# Side-chain replacements in a nanobody against a nucleoside diphosphate kinase regulator

The target is a nucleoside diphosphate kinase regulator from Gammaproteobacteria, or possibly one domain of it: MNLEPEIFICETDYDQLNSFLSRQASNQDIHLLMAELDRAEIIPTNEMPDNVVRMYSEVTFTVSTTGKTFSAQLVYPNEVSSRDTISILSPVGSALLGLSVGQSIEWPLSIDRRTLVKIENVNNSHIDK

The starting binder is a 125-residue nanobody: QVQLVESGGGSVQAGGSLRLSCAASGNIRDFYLVGWFRQGPGKEREGVASINNDLGMIYYTDSVKGRFTISQDNAKNTIYLQMNSLKPEDTAMYFCAGTLDLDAEELEPDDFAYWGRGTQVTVSS

Backbone model:
């Protein structure tokens, strides 16, 4: 099990996420997401594999601490509207970005709680090529 | 000991708007779920809206979808309920609530352990 898997982020998402994060208040929990962006392999957007989680991906994933499987679209916080969306700034939402189907990552939920998030499926068919 | 304190209730005519606030004495993000519940006269308490803090997911009961918006301001340690297009059937005591229970259902009152005292909302026709 690779607890620090290699992640891939397209140039479009990298640029938009860095801009978004630069505007966040200082007491937001963004440090881990920023560290993931720093270690990510940045890929031209038109070269992103279809099985990698991007912003706006529809993702099916499991969260070990609840034992539950969820399906949701990964979005920016102001776009969260229902149980069908998950915020990139949520602990689990931050963990999803850049993972491929079948990969898992260990991610902190809080100072004392950690979880394992596993990607079961990714649907990117609705995102511009 | 975490305390939840609601404010912003009042009387309004049908079609009007109100914004409820719930301030927490502890860190509101420590809850697994936080949200709003209501109890109308002679009715059982029911879930209105909630937020899952691990996932950032938001849940609404069907009767308020499109009219009510829940939001959270972590810097102020507060959750809000913006209530638009209010109807007489929205008349109720509104409660802020939280739970640490990872098995909790998002809008099930019996799964929430931390409760405010409530704020009254009255919508007249």
């Amino acid at each position: 099990m690779n607890l620090e898997p290699e992640i891939f982020i397209c140039e479009t998402d990298y640029d938009q996420l860095n801009s978004f994060l630069s505007r966040q208040a200082s007491n937001q929990d963004i440090h881990l997401l920023m560290a993931e962006l720093d270690r990510a392999e940045i890929i031209p957007t038109n070269e992103m594999p279809d099985n990698v989680v991007r912003m706006y991906s529809e993702v099916t994933f499991t969260v070990s601490t609840t034992g539950k499987t969820f399906s949701a679209q990964l979005v920016y916080p102001n776009e969260v509207s229902s149980r069908d969306t998950i915020s990139i700034l949520s602990p689990v939402g931050s963990a999803l970005l850049g993972l491929s189907v079948g990969q898992s990552i260990e991610w902190p939920l809080s100072i004392d709680r950690r979880t394992l998030v596993k990607i079961e499926n990714v649907n990117n068919s609705h995102i511009d090529k | 000991q975490v305390q939840l304190v609601e404010s912003g209730g009042g009387s309004v005519q049908a079609g009007g708007s109100l914004r409820l606030s719930c301030a927490a004495s502890g860190n509101i993000r420590d809850f697994y779920l936080v949200g709003w519940f209501r109890q109308g006269p002679g009715k059982e308490r029911e879930g209105v809206a909630s937020i899952n803090n691990d996932l950032g997911m938001i849940y609404y009961t069907d009767s308020v979808k499109g009219r009510f918006t829940i939001s959270q301001d972590n810097a102020k340690n507060t959750i809000y309920l913006q209530m638009n297009s209010l109807k007489p059937e929205d008349t109720a005591m509104y409660f802020c609530a939280g739970t640490l229970d990872l098995d909790a259902e998002e809008l099930e009152p019996d799964d929430f352990a931390y409760w405010g005292r409530g704020t009254q909302v009255t919508v007249s026709s």

Numbering runs sequentially along each chain, not by an antibody scheme. The binder meets the target through CDR2. Its L55 lies against a hydrophobic patch formed by target F61, F70, I86 and V92, and hydrogen-bonds through its backbone to S90. Binder D54 forms a salt bridge with target R113, while I58 and Y59 reach toward target V80 and R83.

All structures here are computed, and every statement about binding rests on a prediction, not a measurement. Each mutant is built on the best design so far, called the working design, and compared with it.

## R29G/Y59F

If the binder undergoes R29G/Y59F, its complex is predicted to form about as readily, so the working design stays. In CDR1, R29 only grazes target P91, and glycine makes no lasting contact. Without its hydroxyl, the ring at 59 moves from target R83 to F70. New contacts with target S82 and K68 may offset those lost with V92 and I86.

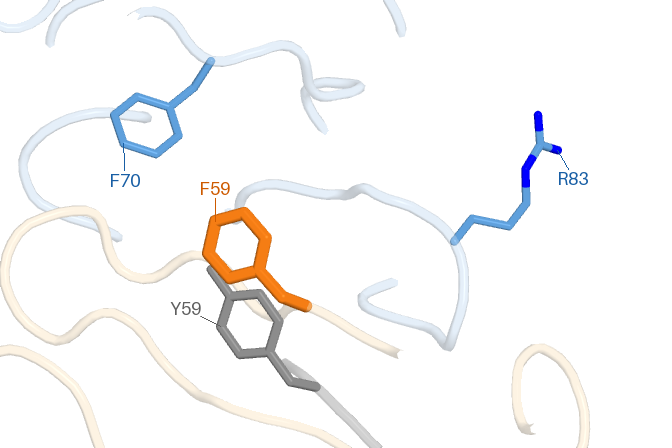
Y59F beside target F70 and R83, with the old side chain gray, the new one orange and target residues blue. Only one of the repeated predictions is pictured each time, with dashes for its possible hydrogen bonds; the discussion ignores those that don't recur across predictions.

## G56L/A104G

It seems that the G56L/A104G variant binds much more weakly in the model, which cannot place it reliably. Binder G56 sits close to target V80 and S90, and A104 in CDR3 brushes K68. A side chain at 56 may crowd CDR2, though the added flexibility at 104 could also matter.

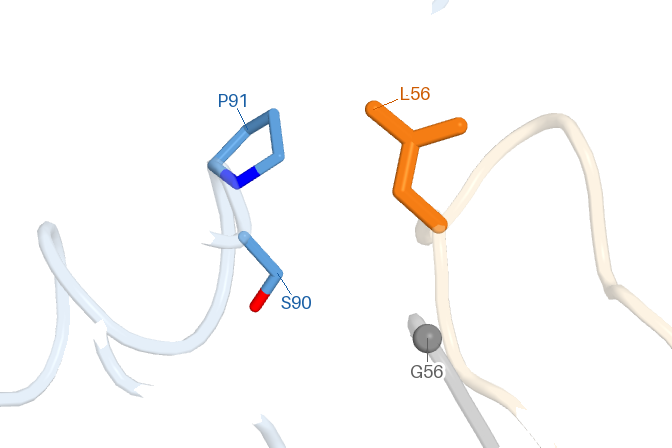
G56L near target S90 and P91.

## D54F/M57I

The model suggests that D54F/M57I lowers affinity. Binder F54 gives up the salt bridge with target R113 and settles among F61, V63, F70, V92 and W107. The pose shifts: residue 57 leaves target F70 for V80, S82 and R83, and binder L55 loses F61, V92 and its bond to S90. The new hydrophobic contacts apparently do not repay these losses.

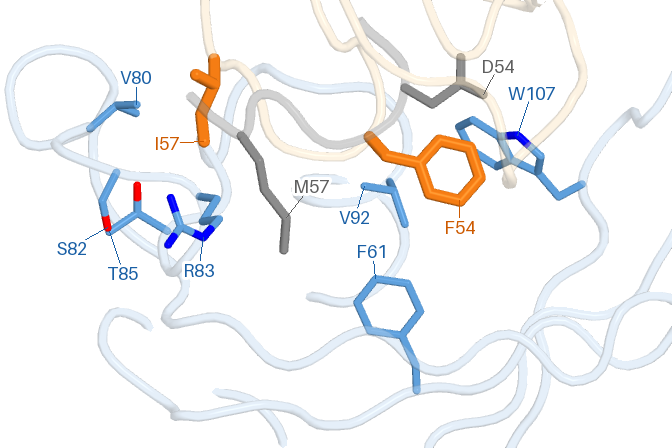
D54F/M57I with target F61, V80, S82, R83, V92 and W107.

## L100E/E105D

With L100E/E105D, the complex is expected to form less readily, and no dependable pose emerges. Neither original CDR3 residue holds a lasting contact with the target, so the contacts offer no explanation.

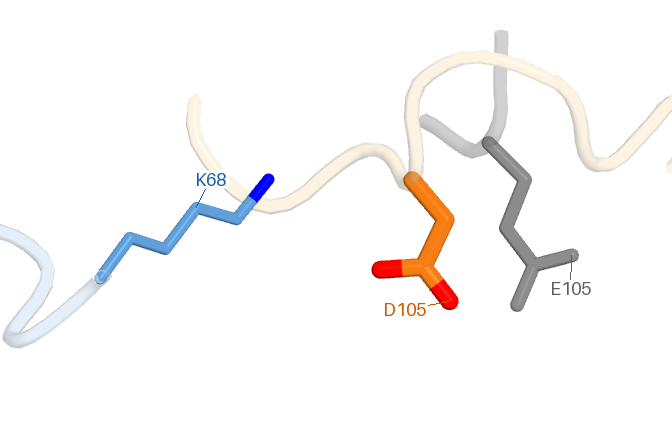
E105D near target K68.

## D54A/L102D

The D54A/L102D variant appears, by prediction, to bind less strongly. Alanine cannot pair with target R113, and the new D102 in CDR3 takes over that salt bridge. The pose shifts and CDR3 gains bonds to target K68, but binder L55 loses F61, I86 and S90. Supplying the charge from another loop does not seem to preserve the fit of CDR2.

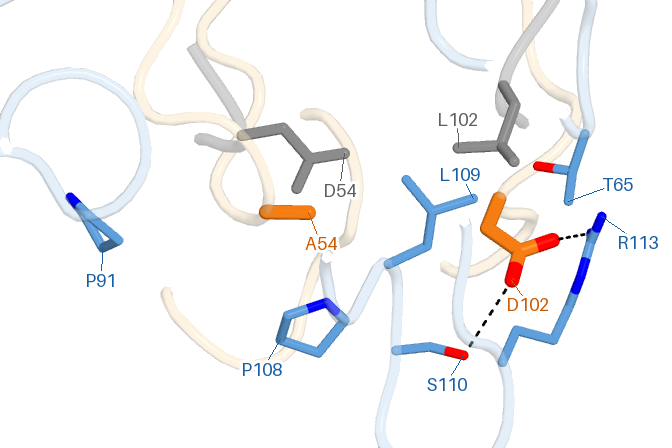
D54A/L102D with target P108, L109, S110 and R113.

## M57K/I58R

Computed affinity falls with M57K/I58R, and the binder's placement becomes uncertain. Before the change, M57 rests on target F70, while I58 touches V80 and pairs with the backbone of R83. Two positive charges plausibly suit neither these nonpolar partners nor the nearby arginine.

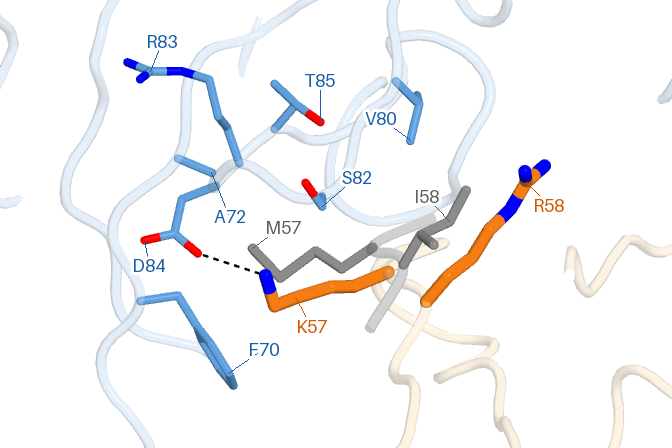
M57K/I58R with target F70, V80, R83 and D84.

## D54Y/L55F

If the binder takes D54Y/L55F, the complex is predicted to form far less readily, with no trustworthy pose. The pair removes both the charge facing target R113 and the leucine fitted into the hydrophobic patch. Two adjacent rings may be too bulky here.

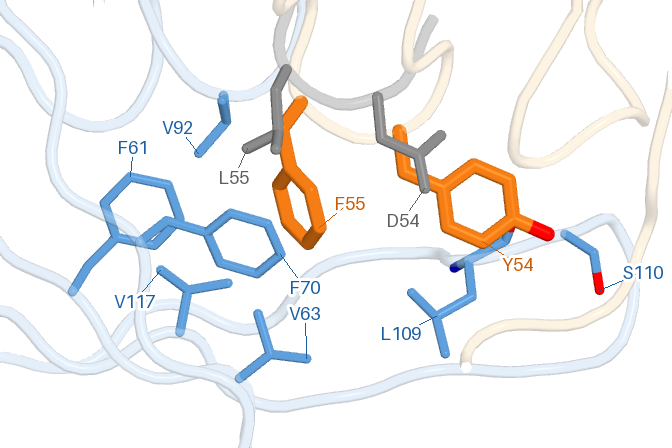
D54Y/L55F with target F61, V63, F70, V92 and L109.

## Y32V/Y59L

The Y32V/Y59L variant seems to bind more strongly in the model, and it becomes the working design. In CDR1, Y32 only skims target T66, and valine makes no lasting contact. Residue 59 leaves target R83 to lie against F70 and D84.

The pose shifts. Binder G56 and I58 now make backbone-to-backbone hydrogen bonds with target S87 and T85, and M57 reaches F61. In exchange, binder D54 loses V92 and L109, and L55 loses F61. The likely gain is that CDR2 now pairs with a target strand, although neither replacement is tested alone.

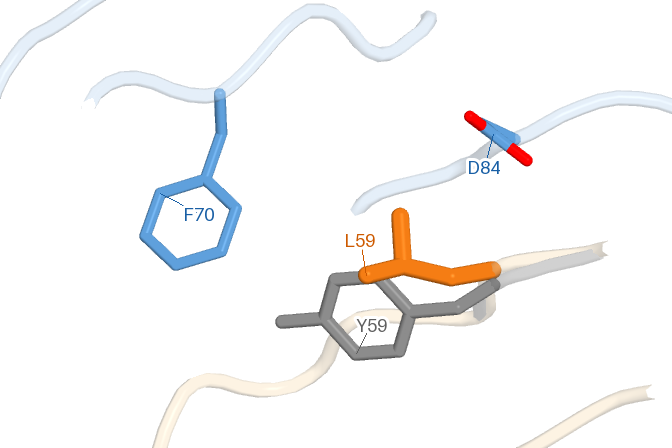
Y59L with target F70 and D84, the old binder laid onto the new pose.

## L55I/E106D

The model puts affinity lower after L55I/E106D. Binder I55 touches target F70 and V92 but lacks the backbone bond to S90. In CDR3, E106 forms a salt bridge with target K68 and leans on F70, whereas aspartate, one carbon shorter, holds neither. Binder L59 also loses F70. Even conservative replacements can change reach and shape enough to matter.

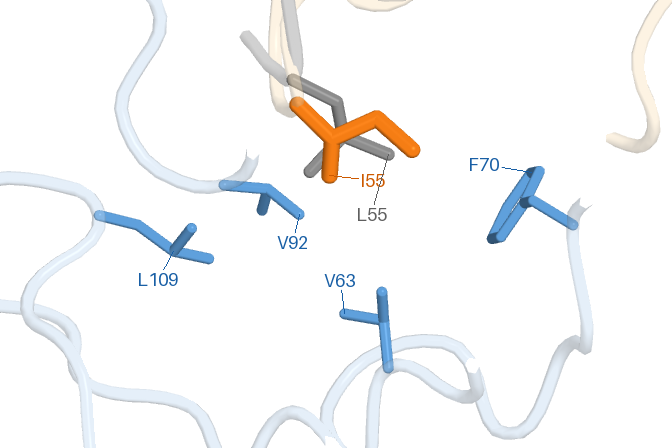
L55I with target V63, F70, V92 and L109.

## L33G/D54F

After L33G/D54F, the complex is expected to form much less readily, and the model finds no convincing pose. The salt bridge from binder D54 to target R113 is again removed. Binder L33 has no lasting target contact, but glycine there might loosen the nanobody's own structure.

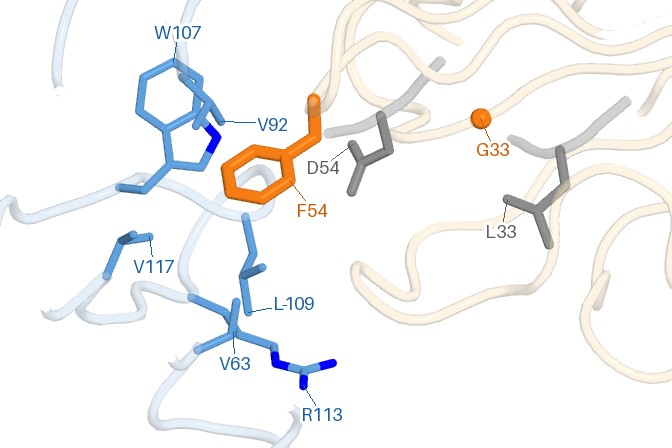
L33G/D54F with target V92, W107, L109 and R113.

## L55T/A104E

Predicted binding of the L55T/A104E variant is far weaker. Binder T55 keeps the backbone bond to target S90, and E104 finds no stable partner, although A104 lies near K68. The contacts explain little of so large a drop, but a small polar side chain may cover the hydrophobic patch poorly.

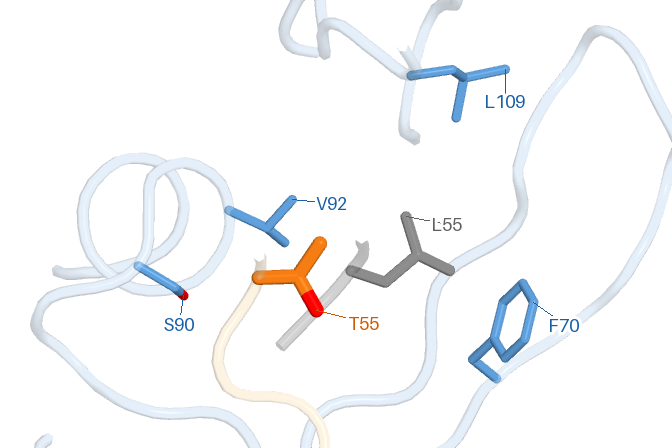
L55T with target F70, S90, V92 and L109.

## I58H/E105D

The model suggests that I58H/E105D raises affinity, and this mutant becomes the working design. Binder H58 keeps the backbone pairing with target T85, while D105 merely brushes K68, giving up the salt bridge that E105 makes in this pose. These contacts do not account for the gain. E105D also appears in a losing pair above, so its own effect remains unclear.

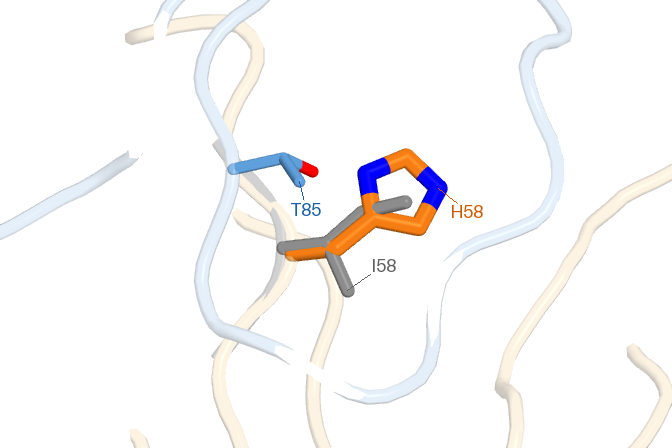
I58H beside target T85.

## H58F/L59T

If the binder undergoes H58F/L59T, its complex is predicted to form far less readily. Binder F58 rests on target V80 instead of pairing with T85, and T59 holds neither F70 nor D84. Hydrogen bonds to target S81, S87 and S90 also go. New hydrophobic contacts from binder D54 and L55 apparently cannot make up for the lost strand pairing.

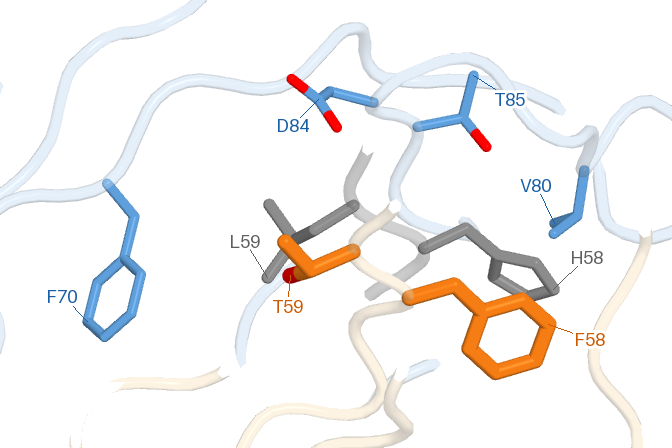
H58F/L59T with target F70, V80, D84 and T85.

## G56D/L59I

It seems from the model that the G56D/L59I variant binds much more weakly. Binder D56 keeps the backbone bond to target S87 and adds contact with S90, while I59 retains D84 but loses F70. Isoleucine branches closer to the backbone than leucine and may fit less well, or the new charge at 56 may be costly to bury.

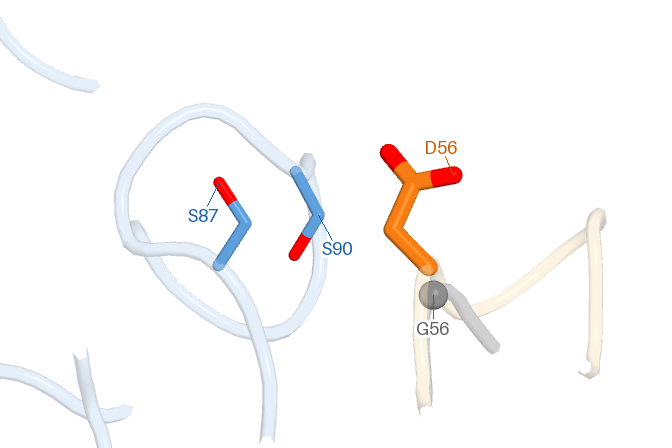
G56D with target S87 and S90.

## L59G/D103A

Modelled affinity drops sharply with L59G/D103A. Binder G59 has no side chain to offer target F70 and D84, and A103 loses a marginal contact with K68. The backbone bonds to target T85, S87 and S90 all disappear, which suggests that L59 helps hold CDR2 against the strand.

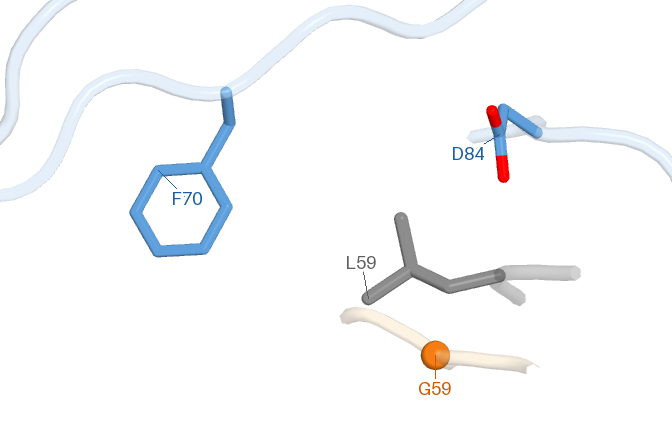
L59G with target F70 and D84.

## H58R/L102E

With H58R/L102E, the complex is expected to form far less readily. Binder E102 gains a salt bridge with target R113, but R58 trades the T85 pairing for contact with V80. The bonds to target S87 and S90 go too, as does the contact of binder L59 with D84. The new ion pair seems worth less than the backbone pairing.

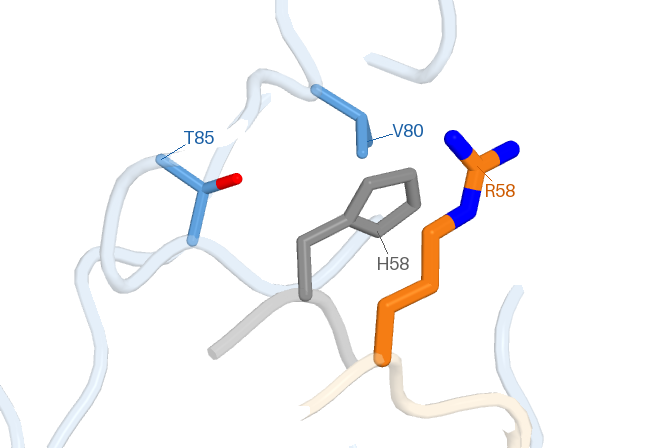
H58R with target V80 and T85.

## D54W/H58R

The D54W/H58R variant is predicted to bind less strongly. Binder W54 forfeits the R113 salt bridge, spreads across target V63, P91, V92, W107, T115 and V117, and bonds to the V92 backbone. The pose shifts, R58 again leaves target T85 for V80, and binder L59 loses D84. Broad hydrophobic contact does not appear to compensate.

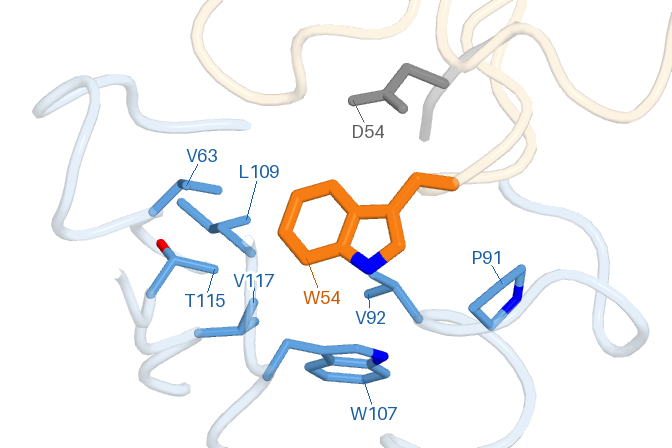
D54W with target V63, P91, V92, W107, T115 and V117.

## The final design

The best design overall carries Y32V/I58H/Y59L/E105D: QVQLVESGGGSVQAGGSLRLSCAASGNIRDFVLVGWFRQGPGKEREGVASINNDLGMHLYTDSVKGRFTISQDNAKNTIYLQMNSLKPEDTAMYFCAGTLDLDADELEPDDFAYWGRGTQVTVSS

Its predicted binding is far better than that of the start, although the modelled interface is only moderately certain.

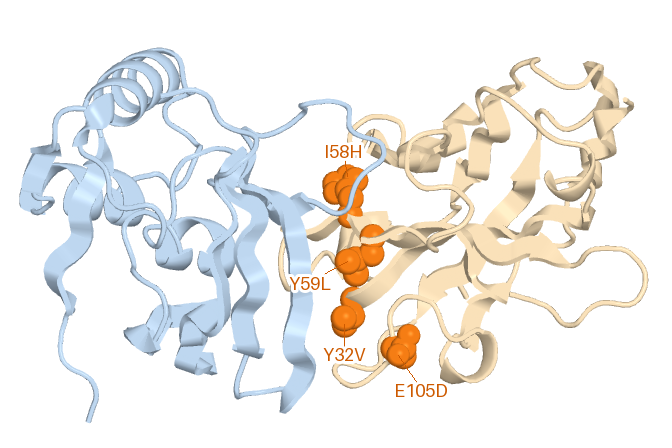
The final complex, with the target pale blue, the binder pale orange and side chains that differ from the start as orange spheres.

## What this target wants from a binder

The predictions favor a CDR2 that lies along the target strand, with the backbones of binder residues 55, 56 and 58 bonded to target S90, S87 and T85. Glycine at 56 and histidine at 58 suit this arrangement. Flexible hydrophobic side chains complete it: binder L55, M57 and L59 gather on target F70, and M57 also covers F61 and I86.

Acidic residues flank this core, with binder D54 paired to target R113 and the longer E106 to K68. The framework contributes too, as binder Y60, K65, G66 and T69 engage the target loop from V80 to D84.

The predictions disfavor trading D54 for alanine or an aromatic residue, adding a side chain at 56, placing arginine or phenylalanine at 58, and putting isoleucine, threonine or glycine in place of leucine at 55 or 59, wherever these are tried. Because the replacements come in pairs, each preference is an inference. Taken together, they favor preserving the backbone pairing over adding hydrophobic bulk or an extra salt bridge.